# Shaping a nanobody against a UspA domain

The target is a UspA (universal stress protein) domain-containing protein from Rhodobacterales. The site lies on its helices and the neighbouring loops.

Target sequence: MFKHIMIPVDLRLPDPVPKALKLAIKFARTDGARLTLVNVYGEQASDAPGGKAAEEMVAVLAREIGAGLGNPVDGIAIYSVDIAAEVDSILAKTAEEIEADLVVVGSHAPRLLDYIFSSHGGYLVRHSKASVFVVR

Starting nanobody: QVQLQESGGGLVQPGGSLRLSCAASGTTSPPLVMGWYRQAPGKERELVASIVVFGITNYAESVEGRFTISRDNVKNTLYLQMNSLKPEDTAMYYCRDKLYDSWGQGTQVTVSS

Here is the predicted structure of the unmutated complex.
């Protein structure tokens, strides 16, 4: 059914393990879909990965998931000066660029639907067919 | 960030079993990807097994079917069950948080008649 699934990931995940990531992996396994992990990072703090560290960490996570899954899994790290303001637009743009047909998100991306399906968010996705699965 | 402490190594006869443990502390959430590595004298450190926080596992070919990696996310503890041990499994075994590249100090496993 789905061919390319995108999921935003936080490299500092709270306990317990996020349902969104478990579901994205289950969908990828079921459909034989490729999976792309997207980490949006900001200014570095001593305890937060940024820049090359974020890029390396999401790549390691993707490789480990991919080795166990048997499907292609990629990791992308994207810089944002203001994550709270920009994350939804970054994710919508990224989903279009990689031609994802499913985006799996946690409850903290409420405006992503507006960006993917709206012509009012400025110049946005002209033919986006991405489904969005919101996990609470 | 994370502090790792291995235990459970020792001397065992060929064909025997050992269970290694690695306690992780200094973190508010379970490490996303953990692994066991080993280093025999004069050799490079090599991956033995790895596990993602929700259960996906990967094994080196030389140990597949004999070793089982597991984790308890409540206790933040990583395990390696080693069965059917061979003399070539003799090494210092290290626990690693693969995302933050943190290592424990190691525990020695010696398989000898």
């Amino acid at each position: 059914m789905f061919k390319h699934i995108m999921i935003p990931v936080d490299l500092r995940l709270p306990d317990p393990v996020p349902k969104a990531l478990k579901l994205a992996i289950k969908f990828a396994r079921t459909d034989g879909a490729r999976l792309t992990l997207v980490n949006v990072y900001g200014e570095q703090a001593s305890d937060a990965p940024g820049g090359k560290a974020a890029e390396e960490m999401v790549a390691v996570l993707a490789r480990e998931i991919g080795a166990g899954l048997g499907n292609p899994v990629d990791g992308i790290a994207i810089y944002s000066v203001d994550i709270a303001a920009e994350v939804d637009s970054i994710l919508a743009k990224t989903a279009e660029e990689i031609e994802a047909d499913l985006v799996v998100v946690g409850s903290h991306a409420p405006r992503l639907l507006d960006y993917i399906f709206s012509s009012h968010g400025g110049y946005l996705v002209r033919h986006s067919k991405a489904s969005v699965f919101v996990v609470r | 960030q994370v502090q790792l402490q291995e235990s459970g190594g020792g001397l065992v006869q060929p064909g025997g079993s050992l269970r290694l443990s690695c306690a992780a502390s200094g973190t508010t959430s379970p490490p996303l990807v953990m692994g066991w590595y080993r280093q025999a004298p004069g050799k490079e450190r090599e991956l033995v097994a790895s596990i993602v926080v929700f259960g996906i596992t990967n094994y080196a070919e030389s140990v597949e079917g004999r070793f089982t990696i597991s984790r308890d996310n409540v206790k933040n503890t990583l395990y390696l069950q080693m069965n059917s041990l061979k003399p070539e499994d003799t090494a210092m075994y290290y626990c690693r948080d693969k995302l933050y590249d943190s290592w424990g100090q190691g525990t020695q496993v010696t398989v000898s008649s």

Numbering runs sequentially along each chain, not by an antibody scheme. All structures here are computed, so treat every binding effect as a prediction, not a measurement. Each round is compared with the working design, the best so far.

## S29Y + V52T

Would you expect S29Y + V52T to destabilise the binder–target complex?

No, the complex is likely stabilised by a large margin, and both substitutions enter the working design. In CDR1, Ser29 hydrogen-bonded to the backbone of target Leu13 and lay against Pro14 and Asp15. Tyr29 instead bonds to the backbone of Leu11 and packs against that residue. In CDR2, Thr52 keeps valine's contact with target Glu64 and adds Leu61.

The whole pose shifts: binder Leu32, Val33 and Phe54 gain target Met57, Val60 and Leu61, respectively, while Phe54 leaves Lys22 and Ile25. Better coverage of this hydrophobic patch may explain the gain, but the round cannot divide the credit.

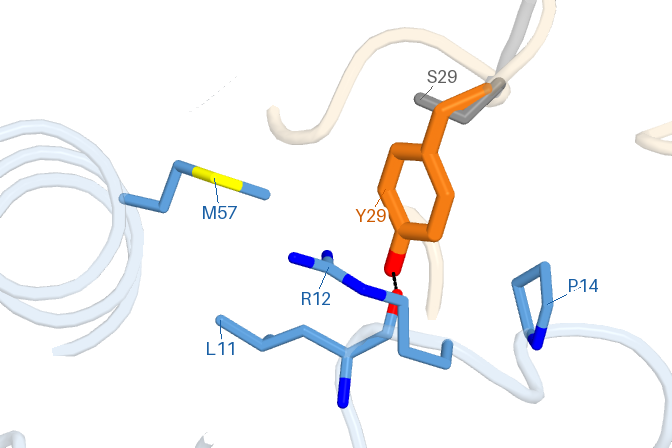
S29Y near target Leu11, Arg12, Pro14 and Met57, with the old binder laid onto the new pose (old side chain gray, new orange, target residues blue). Throughout, dashed lines are the polar contacts of just the one model drawn; a bond that most other predictions lack is treated as absent in the text.

## T52A + I56L

What would you expect if T52A + I56L were applied to the binder?

Expect much weaker binding, with no reliable pose to inspect. Thr52 rested on target Leu61 and Glu64, and its CDR2 neighbour Ile56 on Lys22 and Ile25. Alanine removes bulk and a hydroxyl, while leucine moves a branch point; either could spoil the fit.

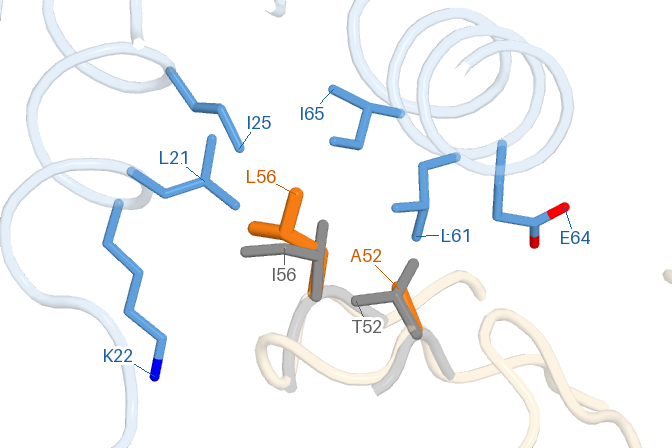
T52A + I56L laid onto the earlier pose, near target Lys22, Ile25, Leu61 and Glu64.

## Y100D

For binding to the target, is the Y100D variant an upgrade or a downgrade?

A predicted upgrade, and it is carried forward. In the shifted pose, CDR3's Tyr100 had no consistent target contact. Asp100 grazes target Lys52, and binder Ile56 regains Ile65. Trading an idle ring for a negative charge near a lysine may help, though no salt bridge appears.

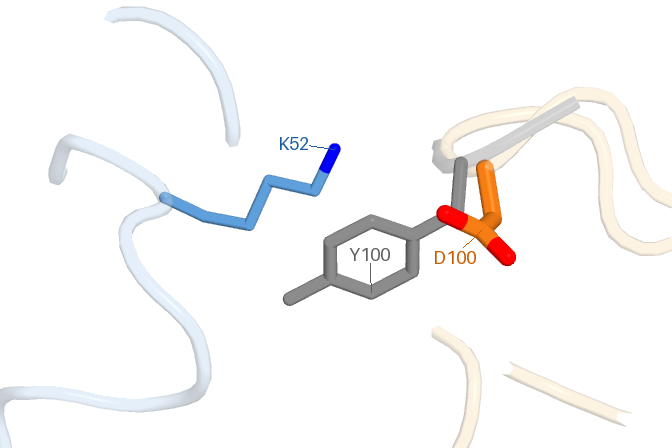
Y100D beside target Lys52.

## T52I

What does T52I do to the binder's affinity for the target?

It lowers the predicted affinity. Ile52 keeps target Leu61 and Glu64 and adds Ile65, but binder Phe54 loses Leu61 and Ile56 loses Ile65. The larger side chain seems to gain its contact at its neighbours' expense, and it lacks threonine's hydroxyl.

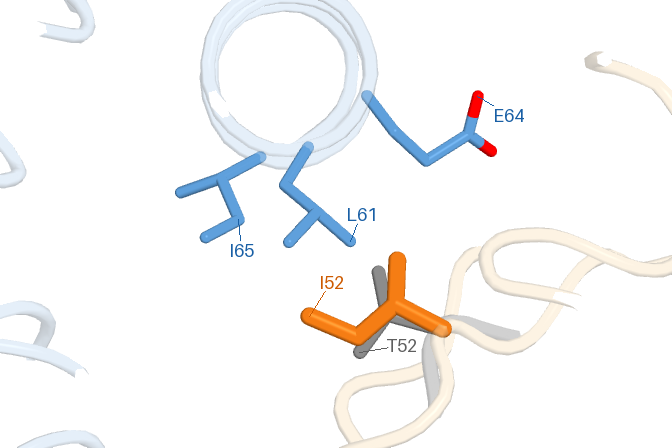
T52I among target Leu61, Glu64 and Ile65.

## T52V

Would you expect T52V to destabilise the complex?

Yes, it is likely destabilised severely, and no dependable pose emerges. Valine nearly matches threonine's shape, so the hydroxyl appears to matter beside target Leu61 and Glu64, although no hydrogen bond from it to the target is modelled. This reversal also suggests that V52T contributed to the first round's gain.

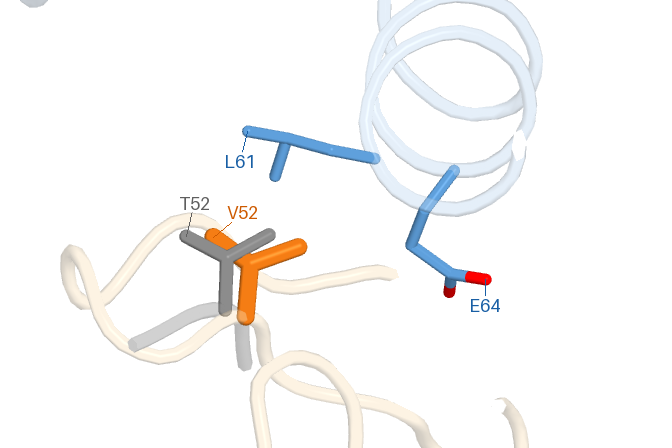
T52V with target Leu61 and Glu64.

## Y29I + G55M

How would you expect the binder to fare with Y29I + G55M?

Expect weaker binding. Tyr29 had its backbone bond to target Leu11 and packed against Leu11, Pro49 and Met57; Ile29 only brushes Asp47 and Pro49. In CDR2, Met55 skims target Pro16 and Lys22, much as glycine skimmed Val17. The lost tyrosine contacts are the likelier cause, but neither substitution is tested alone.

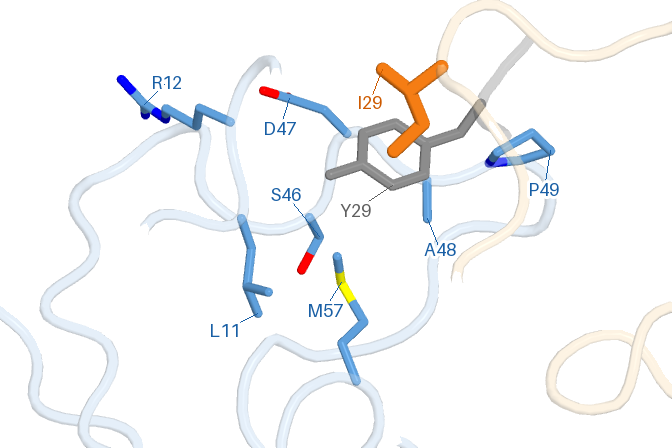
Y29I near target Leu11, Asp47, Pro49 and Met57.

## K98H

Is the K98H variant an upgrade or a downgrade for binding?

Neither; the prediction is a sideways move, and lysine stays. CDR3's Lys98 packed against target Glu64 and formed a salt bridge with it. His98 offers a hydrogen bond instead, while binder Val33 gains Leu61. A neutral donor can apparently stand in for the charge.

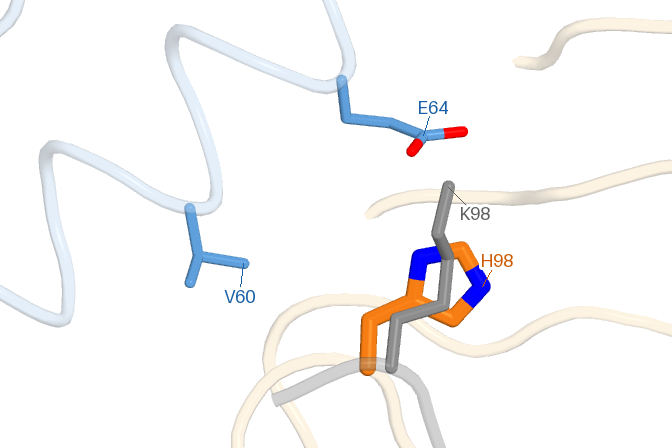
K98H beside target Val60 and Glu64.

## T52S

What does T52S do to affinity?

It lowers the predicted affinity sharply, leaving no trustworthy pose. Serine keeps the hydroxyl but drops the methyl group, presumably thinning the packing against target Leu61 and Glu64. Taken with valine and isoleucine, this suggests the position needs both threonine's compact branch and its polarity.

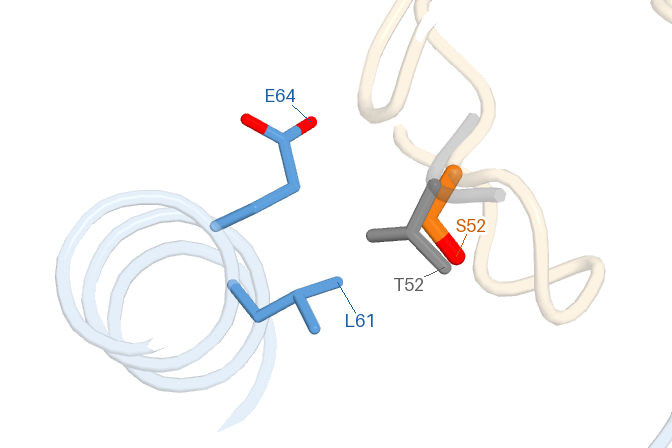
T52S with target Leu61 and Glu64.

## I56L + N58K

Would you expect I56L + N58K to destabilise the complex?

Yes, it is likely destabilised a great deal. Leu56 touches the same target residues as isoleucine: Leu21, Ile25 and Ile65. In the same CDR2 stretch, Lys58 replaces asparagine's hydrogen bonds to the backbone and side chain of target Glu64 with a salt bridge. Binder Ser50 and Thr52 also lose hold of Glu64. Disruption around that glutamate may outweigh new CDR1 packing on target Leu13 and Val60, though either substitution could be responsible.

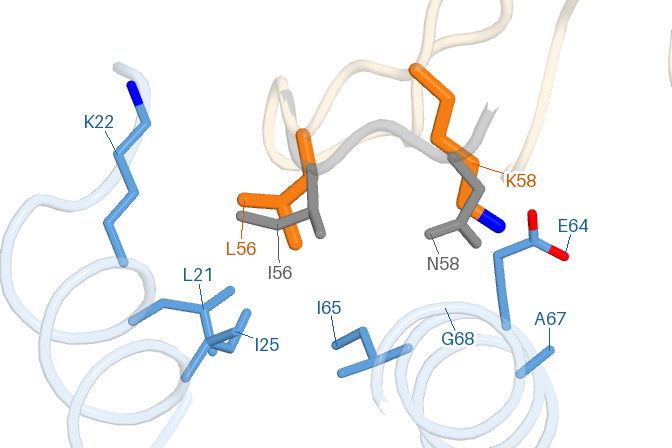
I56L + N58K near target Leu21, Ile25, Glu64 and Ile65.

## T52S + L99Y

What would you expect from a binder carrying T52S + L99Y?

Expect much weaker binding. Ser52 loses target Glu64 and hardly reaches Leu61, while binder Phe54 loses Leu11. In CDR3, Leu99 lay against target Lys52, Glu56 and Val60; Tyr99 trades Lys52 for Met57 and adds a hydrogen bond to Glu56. T52S fares badly alone, so tyrosine need not be harmful, but it provides no rescue.

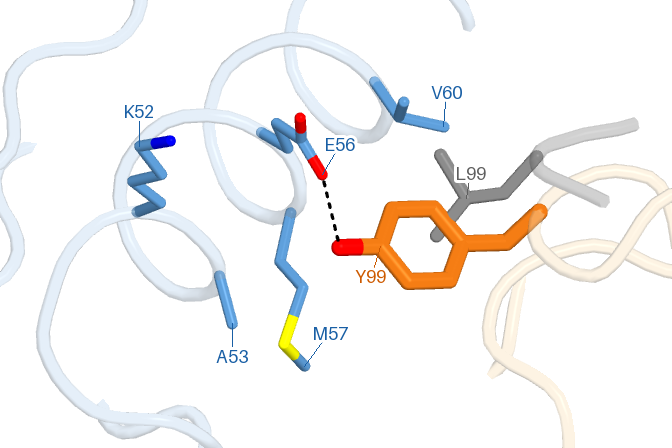
L99Y near target Lys52, Glu56, Met57 and Val60.

## N58R

For binding, is N58R an upgrade or a downgrade?

Neither; predicted binding is about level, and asparagine stays. Arg58 gives up the hydrogen bonds to target Glu64 for a salt bridge, and packs against Ala67 and Gly68. The exchange seems to balance, so positive charge alone is unlikely to explain the loss with I56L + N58K.

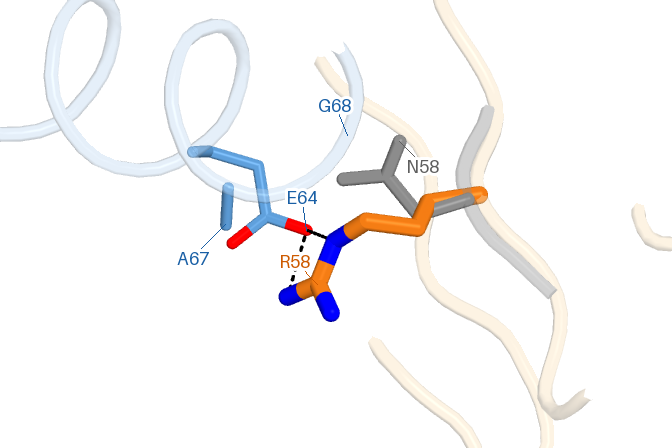
N58R beside target Glu64, Ala67 and Gly68.

## I56F

What does I56F do to the binder's affinity?

It lowers it, according to the prediction. Phe56 keeps target Ile25 and Ile65 but exchanges Leu21 for Gly68, whose backbone also gains a hydrogen bond from binder Asn58. A flat ring may fit this aliphatic surface less snugly than isoleucine does.

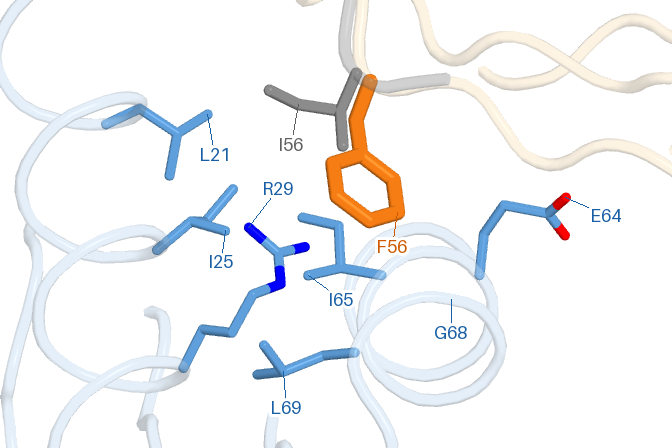
I56F among target Leu21, Ile25, Ile65 and Gly68.

## L99F

Would you expect L99F to destabilise the complex?

No, stability likely stays about the same, and leucine is retained. Phe99 keeps target Glu56 and Val60 but loses Lys52, while binder Leu32 picks up Val60. Either hydrophobic shape appears able to cover this part of the helix.

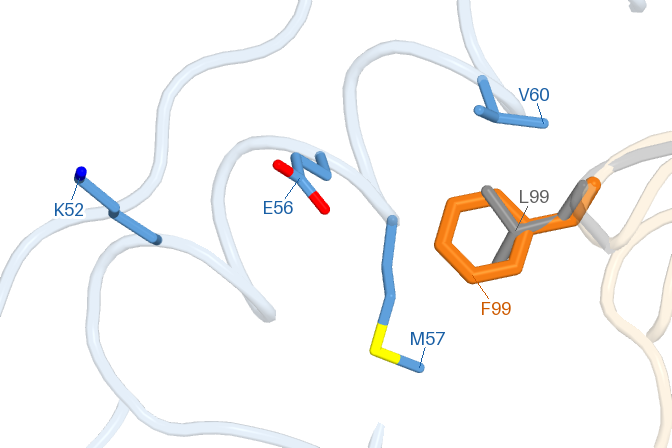
L99F near target Lys52, Glu56, Met57 and Val60.

## L32I

What would you expect if L32I were applied to the binder?

Expect stronger binding, probably, so it joins the working design. CDR1's Leu32 packed against target Met57 and Leu61; Ile32 keeps both and adds Val60. Branching nearer the backbone seems to suit this hydrophobic patch. Binder Ile56 loses target Ile65, as it does in several level and weaker variants, so that contact is a poor guide to outcome.

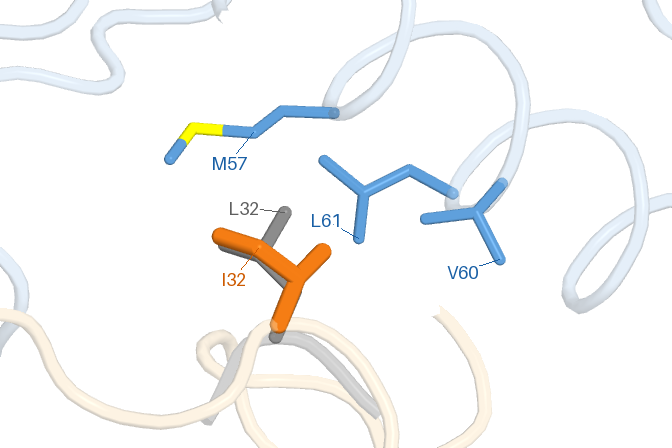
L32I against target Met57, Val60 and Leu61.

## Y29S + I32L

Is the Y29S + I32L variant an upgrade or a downgrade?

A predicted downgrade. Both positions return to their starting residues. Ser29 makes no lasting contact where tyrosine held target Leu11 and Met57, and Leu32 gives up Val60. Undoing L32I should itself cost something, so serine's share remains uncertain.

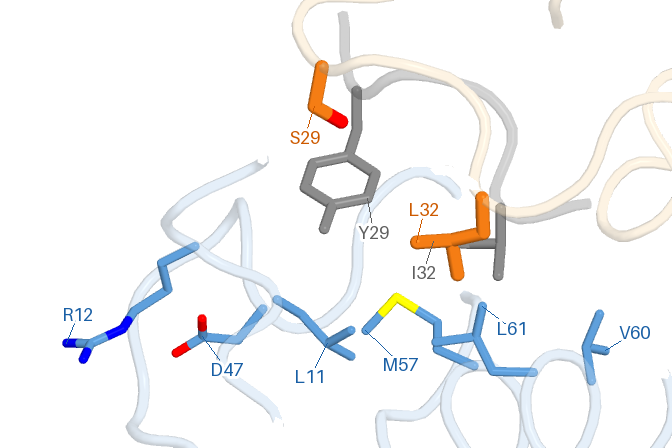
Y29S + I32L near target Leu11, Met57, Val60 and Leu61.

## S50V + K98W

What does S50V + K98W do to affinity?

It lowers the predicted affinity steeply, and no convincing pose is found. CDR2's Ser50 hydrogen-bonded to target Glu64, and Lys98 formed a salt bridge with it. Valine cannot donate that bond, and tryptophan is bulky and uncharged. Together they may leave the glutamate short of polar partners.

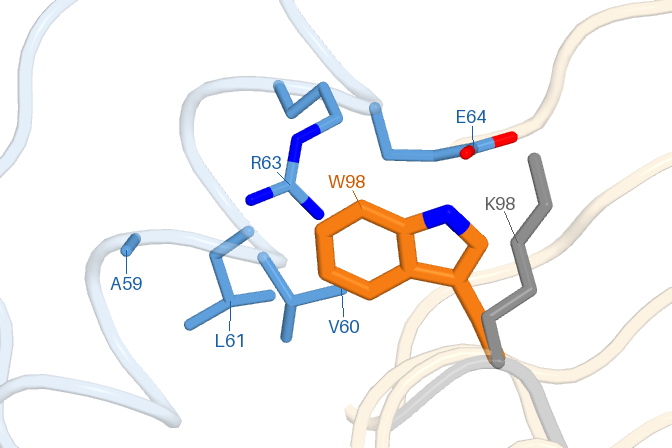
K98W laid onto the earlier pose, near target Val60, Arg63 and Glu64.

## Y29E + T52S

Would you expect Y29E + T52S to destabilise the complex?

Yes, it is likely destabilised heavily, with no credible pose. Glutamate puts a charge where tyrosine packed against target Leu11 and Met57, and serine trims the side chain facing Leu61 and Glu64. Since T52S alone does comparable damage, little can be concluded about Glu29.

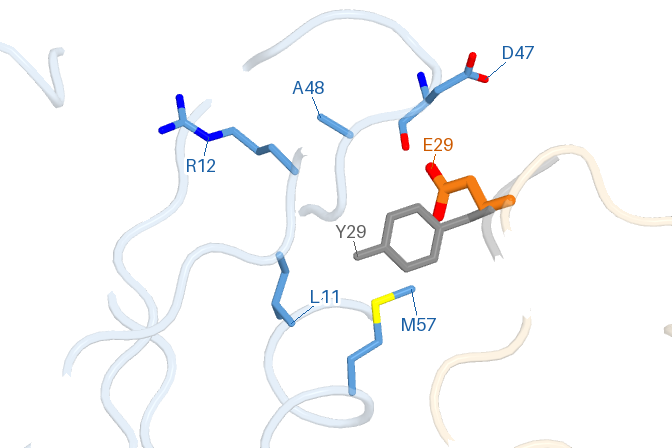
Y29E laid onto the earlier pose, near target Leu11, Arg12, Asp47 and Met57.

## S29Y + L32I + V52T + Y100D

The best design overall carries these substitutions. It is predicted to bind far better than the starting nanobody, through a confidently modelled interface.

Final sequence: QVQLQESGGGLVQPGGSLRLSCAASGTTYPPIVMGWYRQAPGKERELVASITVFGITNYAESVEGRFTISRDNVKNTLYLQMNSLKPEDTAMYYCRDKLDDSWGQGTQVTVSS

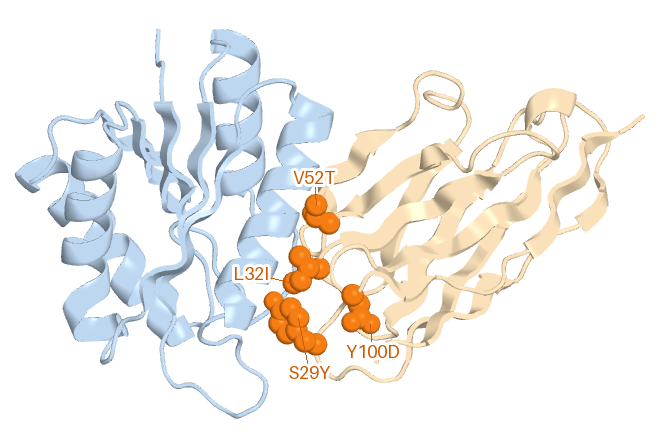
The final complex, with the target pale blue, the binder pale orange and side chains that differ from the start as orange spheres.

## What this target wants

The predictions favor hydrophobic cover for the target's Met57, Val60 and Leu61, supplied by the binder's Ile32 and Val33. Binder Tyr29 and Phe54 extend that cover to target Leu11, while Ile56 suits the surface around Ile25. Leucine and phenylalanine serve about equally at binder position 99.

They also favor polar partners around target Glu64: binder Ser50, Asn58 and Lys98, with arginine tolerated at 58 and histidine at 98. Binder position 52 looks especially exacting, with threonine preferred over every alternative tried. At the margin, aspartate is favored over tyrosine at binder position 100.

The predictions argue against resizing binder Thr52 or removing its hydroxyl, placing phenylalanine at 56, or stripping polar partners from target Glu64. Variants lacking Tyr29 also fare worse, though always alongside another substitution. An added contact is no guarantee of better predicted binding when others are lost around it.